Biochemist: An arginine sits beside a tryptophan on one strand of this binding site. The target is a TonB C-terminal domain-containing protein from Xanthomonadaceae, and the binder is an antibody Fv, numbered sequentially along each chain.

The target sequence: MPACKTPAPDLSPFVVVVQLDAAGRIGRTWRKGNSPLSICVQKTLQGRQLPAPPQTPFLTSFELSFK

The starting design: VH: EVQLVQSGAEVKKPGSSVKVSCKASGYTFSGYAISWVRQAPGQGLEWMGEIMPLIGFTYYAQKFQGRVTITADESTSTAYMELSSLRSEDTAVYYCARAGGLVFGLFEYWGQGTLVTVSS VL: NFMLTQPHSVSESPGKTVTISCTRSSGSIGDDDVQWYQQRPGSAPTTVIYRDSERPSGVPDRFSGSIDSSSNSASLTISGLKTEDEADYYCQSGDDNLQRGVFGGGTKLTVL

Predicted starting complex, target first:
Amino acid sequence: MPACKTPAPDLSPFVVVVQLDAAGRIGRTWRKGNSPLSICVQKTLQGRQLPAPPQTPFLTSFELSFK
Amino acid sequence: EVQLVQSGAEVKKPGSSVKVSCKASGYTFSGYAISWVRQAPGQGLEWMGEIMPLIGFTYYAQKFQGRVTITADESTSTAYMELSSLRSEDTAVYYCARAGGLVFGLFEYWGQGTLVTVSS
Amino acid sequence: NFMLTQPHSVSESPGKTVTISCTRSSGSIGDDDVQWYQQRPGSAPTTVIYRDSERPSGVPDRFSGSIDSSSNSASLTISGLKTEDEADYYCQSGDDNLQRGVFGGGTKLTVL
Repeated sequence: MPACKTPAPDLSPFVVVVQLDAAGRIGRTWRKGNSPLSICVQKTLQGRQLPAPPQTPFLTSFELSFK
Repeated sequence: EVQLVQSGAEVKKPGSSVKVSCKASGYTFSGYAISWVRQAPGQGLEWMGEIMPLIGFTYYAQKFQGRVTITADESTSTAYMELSSLRSEDTAVYYCARAGGLVFGLFEYWGQGTLVTVSS
Repeated sequence: NFMLTQPHSVSESPGKTVTISCTRSSGSIGDDDVQWYQQRPGSAPTTVIYRDSERPSGVPDRFSGSIDSSSNSASLTISGLKTEDEADYYCQSGDDNLQRGVFGGGTKLTVL
């Protein structure tokens, strides 16, 4: 994860759902959560490469919580 | 084979509410967002909001915040848009669209539109 | 929040080329993908360009899209104009931070 630079961050749990193209690149994302950290994580995931999915459209979620 | 079928035209009085339905078929309903877009007579397209059924979260244009509620019922594969406190300027055709794929606003499939007329 | 501004109308003769601009008011045009929709009277819109420059299946290659960072704008270019291209055209983008869609005001293309 590239650095999401937020002093004294809001660490509320959040979810980002991503859709992969046939090559496994992340395209559209959806976010449940409004913290600056959640916005940064969503932005960082856009365009990232994952393993090619078995079929398209393929959706997967990233749930992040900090203890 | 993907289809979005909307409820029929409505005539409403100012101050009332309208709820338009959008029944989806031909795909996995929870896997795609549904956006609502309206068009007043002779005017341009106006994005109202969106629901992503998988996560249940909604997104609204600031102009409609507080007057619009977008919901989805996965058991019937139906999305709904309810607009309250209707005014004459809310007269428009209301479209649902499947917000596709890899980009914001790739609306590959549209409903047929629902005319809502607000008059005294 | 940002706005997308389009010319109100454009016109050109059959066989010629027209370019419709879509200028973003704040933030960079490159931050969010741009779509273009065609709408004929009485019909729902249809996509002619997505992801700035890609064409859906069935859209002829005389439709093209581009981005210009220096003017902070997107453009739809239609070459070899046909009378059937006469329609309203809308650009559209999203605001990822606020998770909101934005449409341009629309451009009426007249083919003379």

Structural biologist: Every effect comes from comparing modelled interfaces, so structures and outcomes alike are computed rather than measured. Each mutant is made from, and judged against, the best design so far, which we call the reference.

Biochemist: Take heavy-chain phenylalanine 104 to asparagine with light-chain glutamine 99 to lysine. The phenylalanine rests against target Arg28, and the glutamine touches target Arg31 and hydrogen-bonds to its backbone. Is the pair beneficial, detrimental or neutral?

Structural biologist: Detrimental, by prediction. The mutant has no reliable pose, so its contacts can't explain the loss, and neither substitution can be blamed alone.

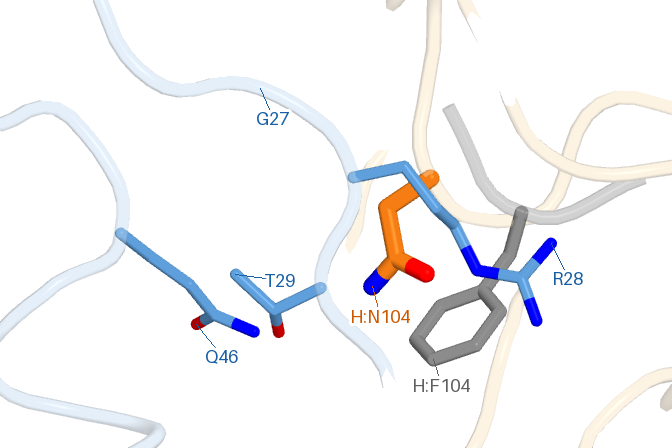
Heavy-chain phenylalanine 104 (gray) to asparagine (orange), overlaid on the reference pose, with target Gly27, Arg28, Thr29 and Gln46 (blue). In every panel, a dashed line is a polar contact in that particular model; some don't hold up in repeat predictions, and the text doesn't count them.

Biochemist: How would heavy-chain phenylalanine 104 to tyrosine, at that same contact with target Arg28, change the interaction?

Structural biologist: It likely wouldn't change predicted binding, so the reference stands. Tyrosine also lies against the arginine, and its hydroxyl seems to add little.

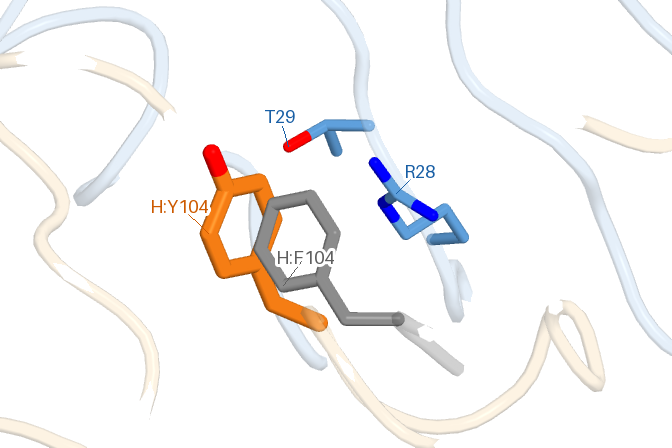
Heavy-chain phenylalanine 104 to tyrosine, with target Arg28 and Thr29.

Biochemist: Would heavy-chain glutamate 50 to asparagine with heavy-chain phenylalanine 57 to tryptophan be worth keeping? The glutamate forms a salt bridge with target Arg28 and a hydrogen bond to target Trp30, while the phenylalanine meets target Lys32.

Structural biologist: No, predicted binding declines sharply, and the pose is uncertain. Losing the charge pair is a plausible cause, though the bulkier ring could also contribute.

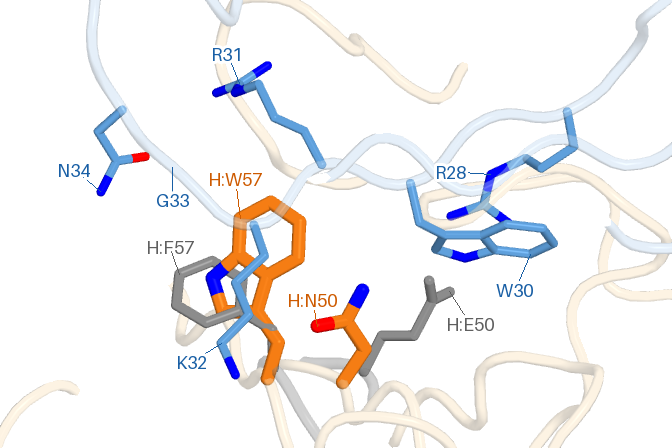
Heavy-chain glutamate 50 to asparagine and phenylalanine 57 to tryptophan, overlaid on the reference pose, with target Arg28, Trp30 and Lys32.

Biochemist: Heavy-chain Gly100, in CDR-H3, has no consistent target contact. Is glycine 100 to serine beneficial, detrimental or neutral?

Structural biologist: Beneficial in the model, and this becomes the reference. The serine's backbone hydrogen-bonds to target Arg28, perhaps because the loop is less flexible. Heavy-chain Phe57 gains target Trp30, and light-chain Asn97 trades packing against target Ile39 for contacts with Lys43 and Gln46, while light-chain Gln99 releases target Arg31.

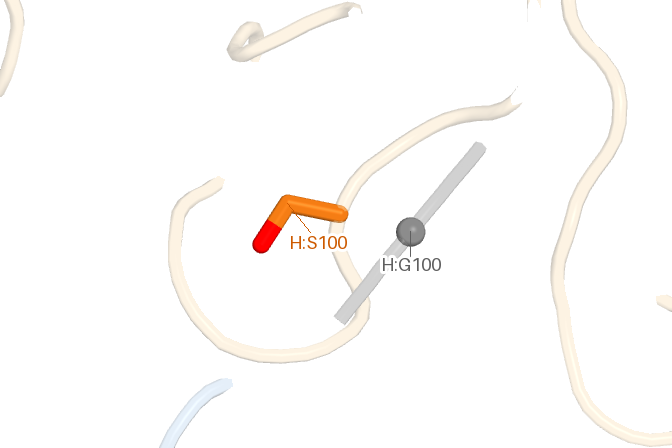
Heavy-chain glycine 100 to serine, with no target residue close enough to draw.

Biochemist: Heavy-chain Tyr59, in CDR-H2, lies against target Trp30 and hydrogen-bonds to the backbone of target Arg31. How would tyrosine 59 to arginine change the interaction?

Structural biologist: It is predicted to weaken it greatly. The arginine finds no lasting partner, and heavy-chain Phe57 loses contact with target Arg31. A flexible, charged side chain probably can't replace a ring that both packs and positions a hydroxyl.

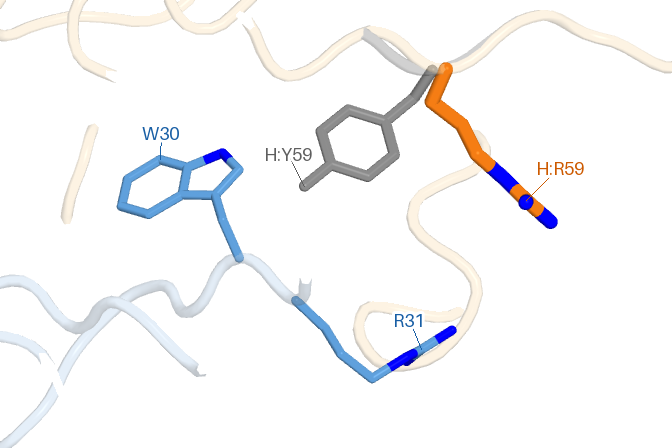
Heavy-chain tyrosine 59 to arginine, with target Trp30 and Arg31.

Biochemist: Would heavy-chain serine 100 to threonine be worth adopting, where the backbone now bonds to target Arg28?

Structural biologist: No, modelled binding declines. Threonine doesn't hold that bond, and heavy-chain Leu102 loses target Gln19. Its branched side chain may favor a different loop shape.

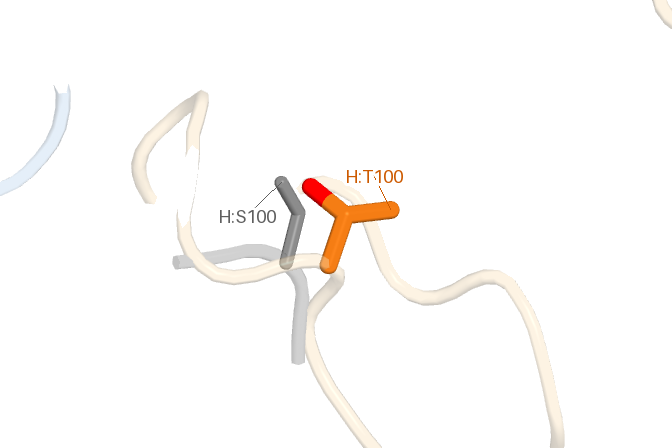
Heavy-chain serine 100 to threonine, with no target residue near enough to show.

Biochemist: Choose a label for heavy-chain alanine 33 to valine with light-chain aspartate 96 to serine. Both original residues graze target Arg28, and the aspartate also brushes target Gln46.

Structural biologist: Strongly detrimental, as computed, with no trustworthy pose. Valine may crowd the interface, or removing a negative charge near the arginine may be costly, but this mutant can't separate the two.

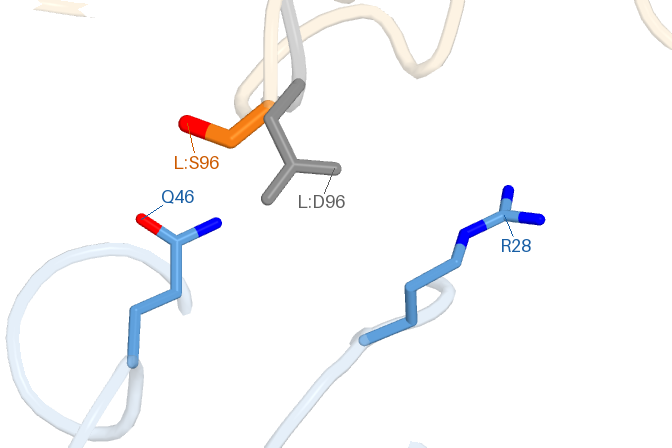
Light-chain aspartate 96 to serine, overlaid on the reference pose, with target Arg28 and Gln46.

Biochemist: What would heavy-chain phenylalanine 104 to leucine do to the interaction, replacing the ring against target Arg28?

Structural biologist: It would be expected to weaken it. Leucine only skims target Arg28 and Gln46. Light-chain Asp96 gains contacts with target Arg28 and Thr29, but light-chain Asn97 loses target Arg31, Lys43 and Gln46. That rearrangement may cost more than it returns.

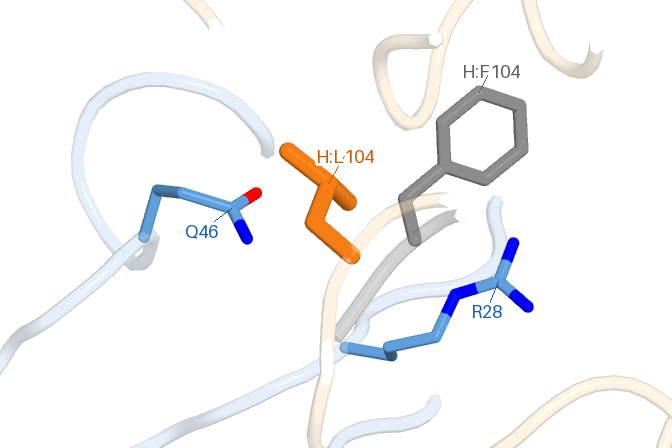
Heavy-chain phenylalanine 104 to leucine, with target Arg28 and Gln46.

Biochemist: Heavy-chain Gly101 shares a backbone-to-backbone hydrogen bond with target Arg28. If glycine 101 to tyrosine were adopted, would it be worth keeping?

Structural biologist: No, predicted binding falls. The bond survives and tyrosine settles against target Gln19 and Asp21, but heavy-chain Leu102 loses both of them. The ring seems to displace its neighbor rather than extend the interface.

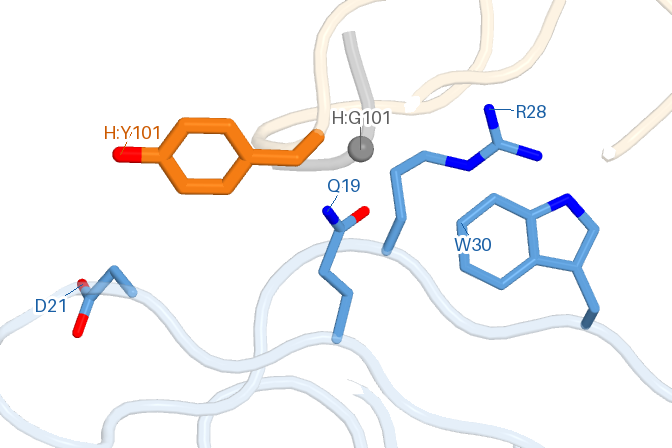
Heavy-chain glycine 101 to tyrosine, with target Gln19, Asp21, Arg28 and Trp30.

Biochemist: Consider heavy-chain glycine 31 to leucine with heavy-chain isoleucine 55 to valine. The glycine, in CDR-H1, scarcely reaches target Gln19 and Leu59, and the isoleucine contacts target Val17 and Trp30. Beneficial, detrimental or neutral?

Structural biologist: Beneficial by prediction, and both enter the reference. Leucine nestles against target Pro57 and Leu59, while valine retains only target Val17. The added hydrophobic contact is a likely reason, although neither substitution is tested alone.

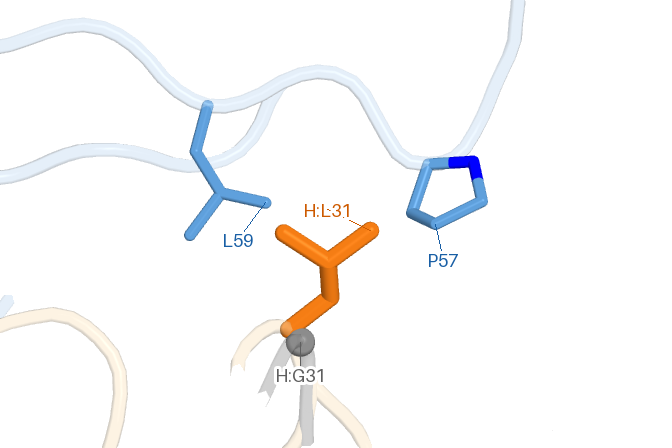
Heavy-chain glycine 31 to leucine, with target Pro57 and Leu59.

Biochemist: How would heavy-chain phenylalanine 104 to asparagine, by itself, change the interaction now? The ring still leans on target Arg28.

Structural biologist: It would strengthen it in the model, making this the reference. Asparagine hardly contacts the arginine, but light-chain Asp96 closes against it and bonds to the backbone of target Thr29, and heavy-chain Ala33 meets target Trp30. Light-chain Asn97 and Gln99 lose hydrogen bonds. A small polar residue may let its neighbors settle, yet leucine here brings similar aspartate contacts and fares worse, so the explanation is incomplete. The earlier asparagine mutant differs in both its background and its light-chain lysine.

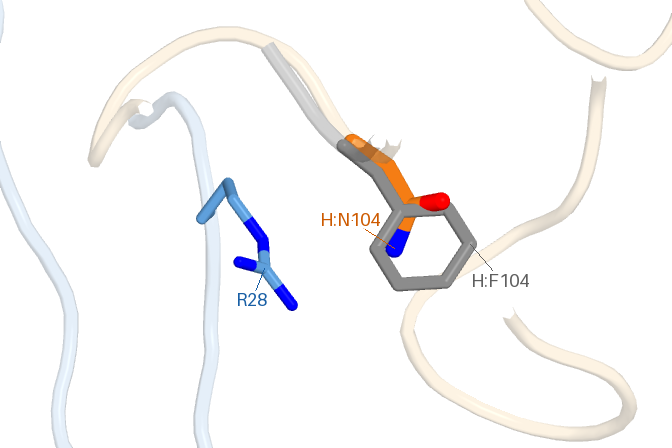
Heavy-chain phenylalanine 104 to asparagine, with target Arg28.

Biochemist: Would heavy-chain glutamate 50 to leucine with light-chain aspartate 96 to leucine be worth keeping? Both acids form salt bridges with target Arg28. The glutamate also bonds to target Trp30, and the aspartate to target Thr29 and Gln42.

Structural biologist: No, computed binding drops steeply, and no dependable pose emerges. Leucines can't balance the arginine's charge, which probably matters, though each acid's share is unknown.

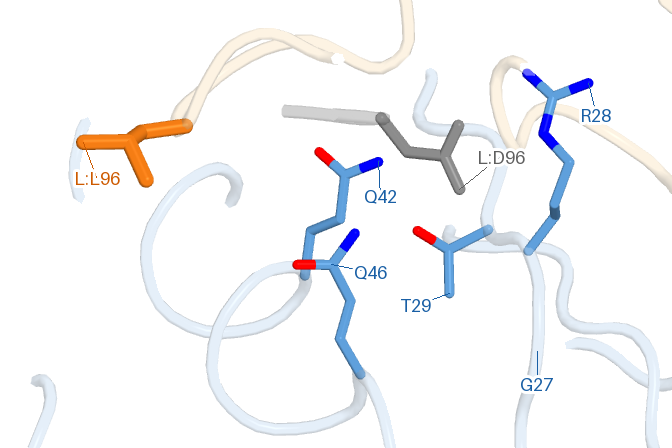
Light-chain aspartate 96 to leucine, overlaid on the reference pose, with target Arg28, Thr29 and Gln42.

Biochemist: Heavy-chain Leu102 lies across target Gln19 and Asp21. Which label fits leucine 102 to aspartate?

Structural biologist: Detrimental, by a large predicted margin. The aspartate only brushes target Asp21, Ala22 and Thr56. Despite new contacts elsewhere, heavy-chain Ser100 and Gly101 both lose their backbone bonds to target Arg28. Repulsion from target Asp21 plausibly shifts the loop.

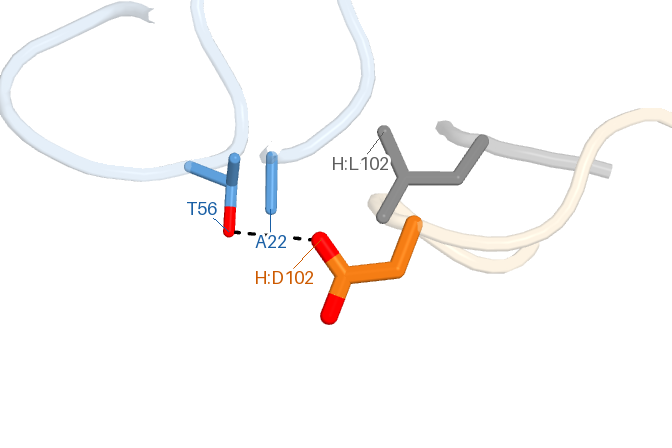
Heavy-chain leucine 102 to aspartate, with the reference overlaid on the mutant's pose, near target Ala22 and Thr56.

Biochemist: And how would heavy-chain leucine 102 to glutamine, over the same target Gln19 and Asp21, change the interaction?

Structural biologist: Predicted binding stays about the same, so the reference keeps leucine. Glutamine touches target Asp21 and hydrogen-bonds to the backbone of target Leu20, while light-chain Leu98 gains target Ile39. An uncharged polar side chain apparently serves here too.

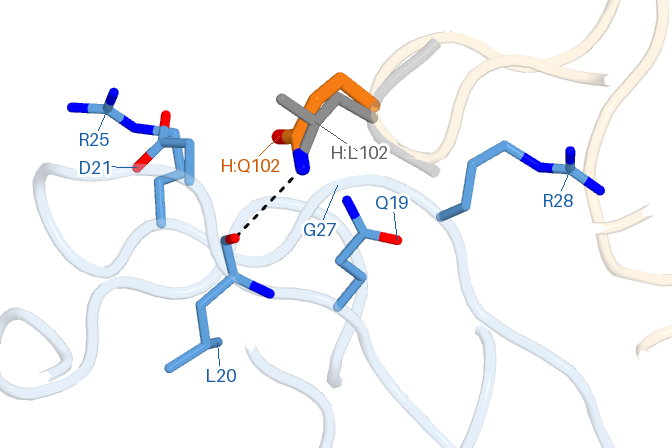
Heavy-chain leucine 102 to glutamine, with target Gln19, Leu20 and Asp21.

Biochemist: Would heavy-chain tyrosine 32 to phenylalanine with heavy-chain alanine 33 to isoleucine be worth adopting? The tyrosine sits against target Pro57, and the alanine against target Trp30.

Structural biologist: No, expected binding is far poorer, and the placement is unreliable. Both mutants that enlarge this alanine fare badly, suggesting a tight space, but each carries a second substitution.

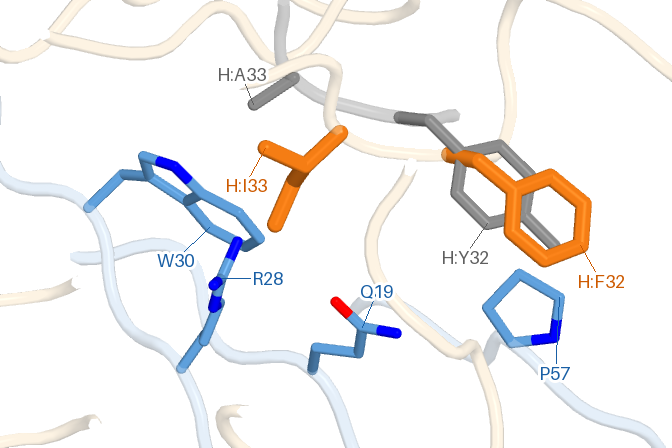
Heavy-chain tyrosine 32 to phenylalanine and alanine 33 to isoleucine, with target Gln19, Arg28, Trp30 and Pro57.

Biochemist: Take heavy-chain methionine 52 to serine with heavy-chain leucine 102 to aspartate. The methionine presses on target Trp30, and the leucine on target Gln19 and Asp21. Beneficial, detrimental or neutral?

Structural biologist: Strongly detrimental in the prediction, without a credible pose. The aspartate is already very damaging alone, so any added cost from shortening the methionine is unresolved.

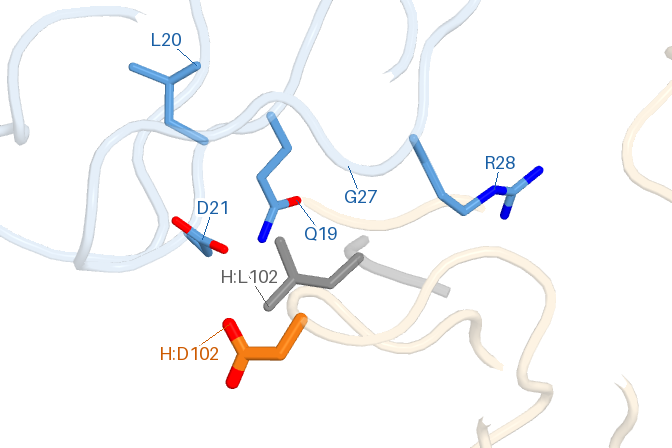
Heavy-chain leucine 102 to aspartate, overlaid on the reference pose, with target Gln19, Asp21 and Arg28.

Biochemist: Which design ranks best overall?

Structural biologist: The one carrying heavy-chain glycine 31 to leucine, isoleucine 55 to valine, glycine 100 to serine and phenylalanine 104 to asparagine. Its predicted binding is far better than the starting design's, and its interface is confidently modelled.

Its sequence: VH: EVQLVQSGAEVKKPGSSVKVSCKASGYTFSLYAISWVRQAPGQGLEWMGEIMPLVGFTYYAQKFQGRVTITADESTSTAYMELSSLRSEDTAVYYCARASGLVNGLFEYWGQGTLVTVSS VL: NFMLTQPHSVSESPGKTVTISCTRSSGSIGDDDVQWYQQRPGSAPTTVIYRDSERPSGVPDRFSGSIDSSSNSASLTISGLKTEDEADYYCQSGDDNLQRGVFGGGTKLTVL

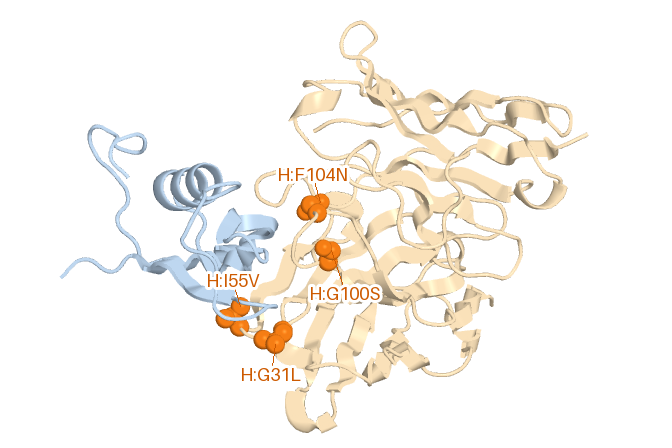
The whole final complex, with the target pale blue, the binder pale orange and side chains that differ from the start as orange spheres.

Biochemist: So what does this target want from a binder?

Structural biologist: The predictions favor surrounding target Arg28 with acids, at heavy-chain Glu50 and light-chain Asp96, and with backbone hydrogen bonds from heavy-chain Ser100 and Gly101. Nearby, heavy-chain Asn104 is preferred to phenylalanine, at least in this background.

Around target Trp30 they favor nonpolar and aromatic packing from heavy-chain Ala33, Met52, Phe57 and Tyr59, with that tyrosine and light-chain Asn97 also hydrogen-bonding to target Arg31. Heavy-chain Leu31, Tyr32, Leu54 and Val55 cover the hydrophobic patch of target Val17, Pro57 and Leu59. Beside target Asp21, heavy-chain position 102 suits an uncharged leucine or glutamine.

In the heavy chain, the predictions disfavor aspartate at 102, arginine at 59, threonine at 100, tyrosine at 101 and leucine at 104. Removing the acids around target Arg28 or enlarging heavy-chain Ala33 also looks unfavorable, though that evidence comes only from paired substitutions.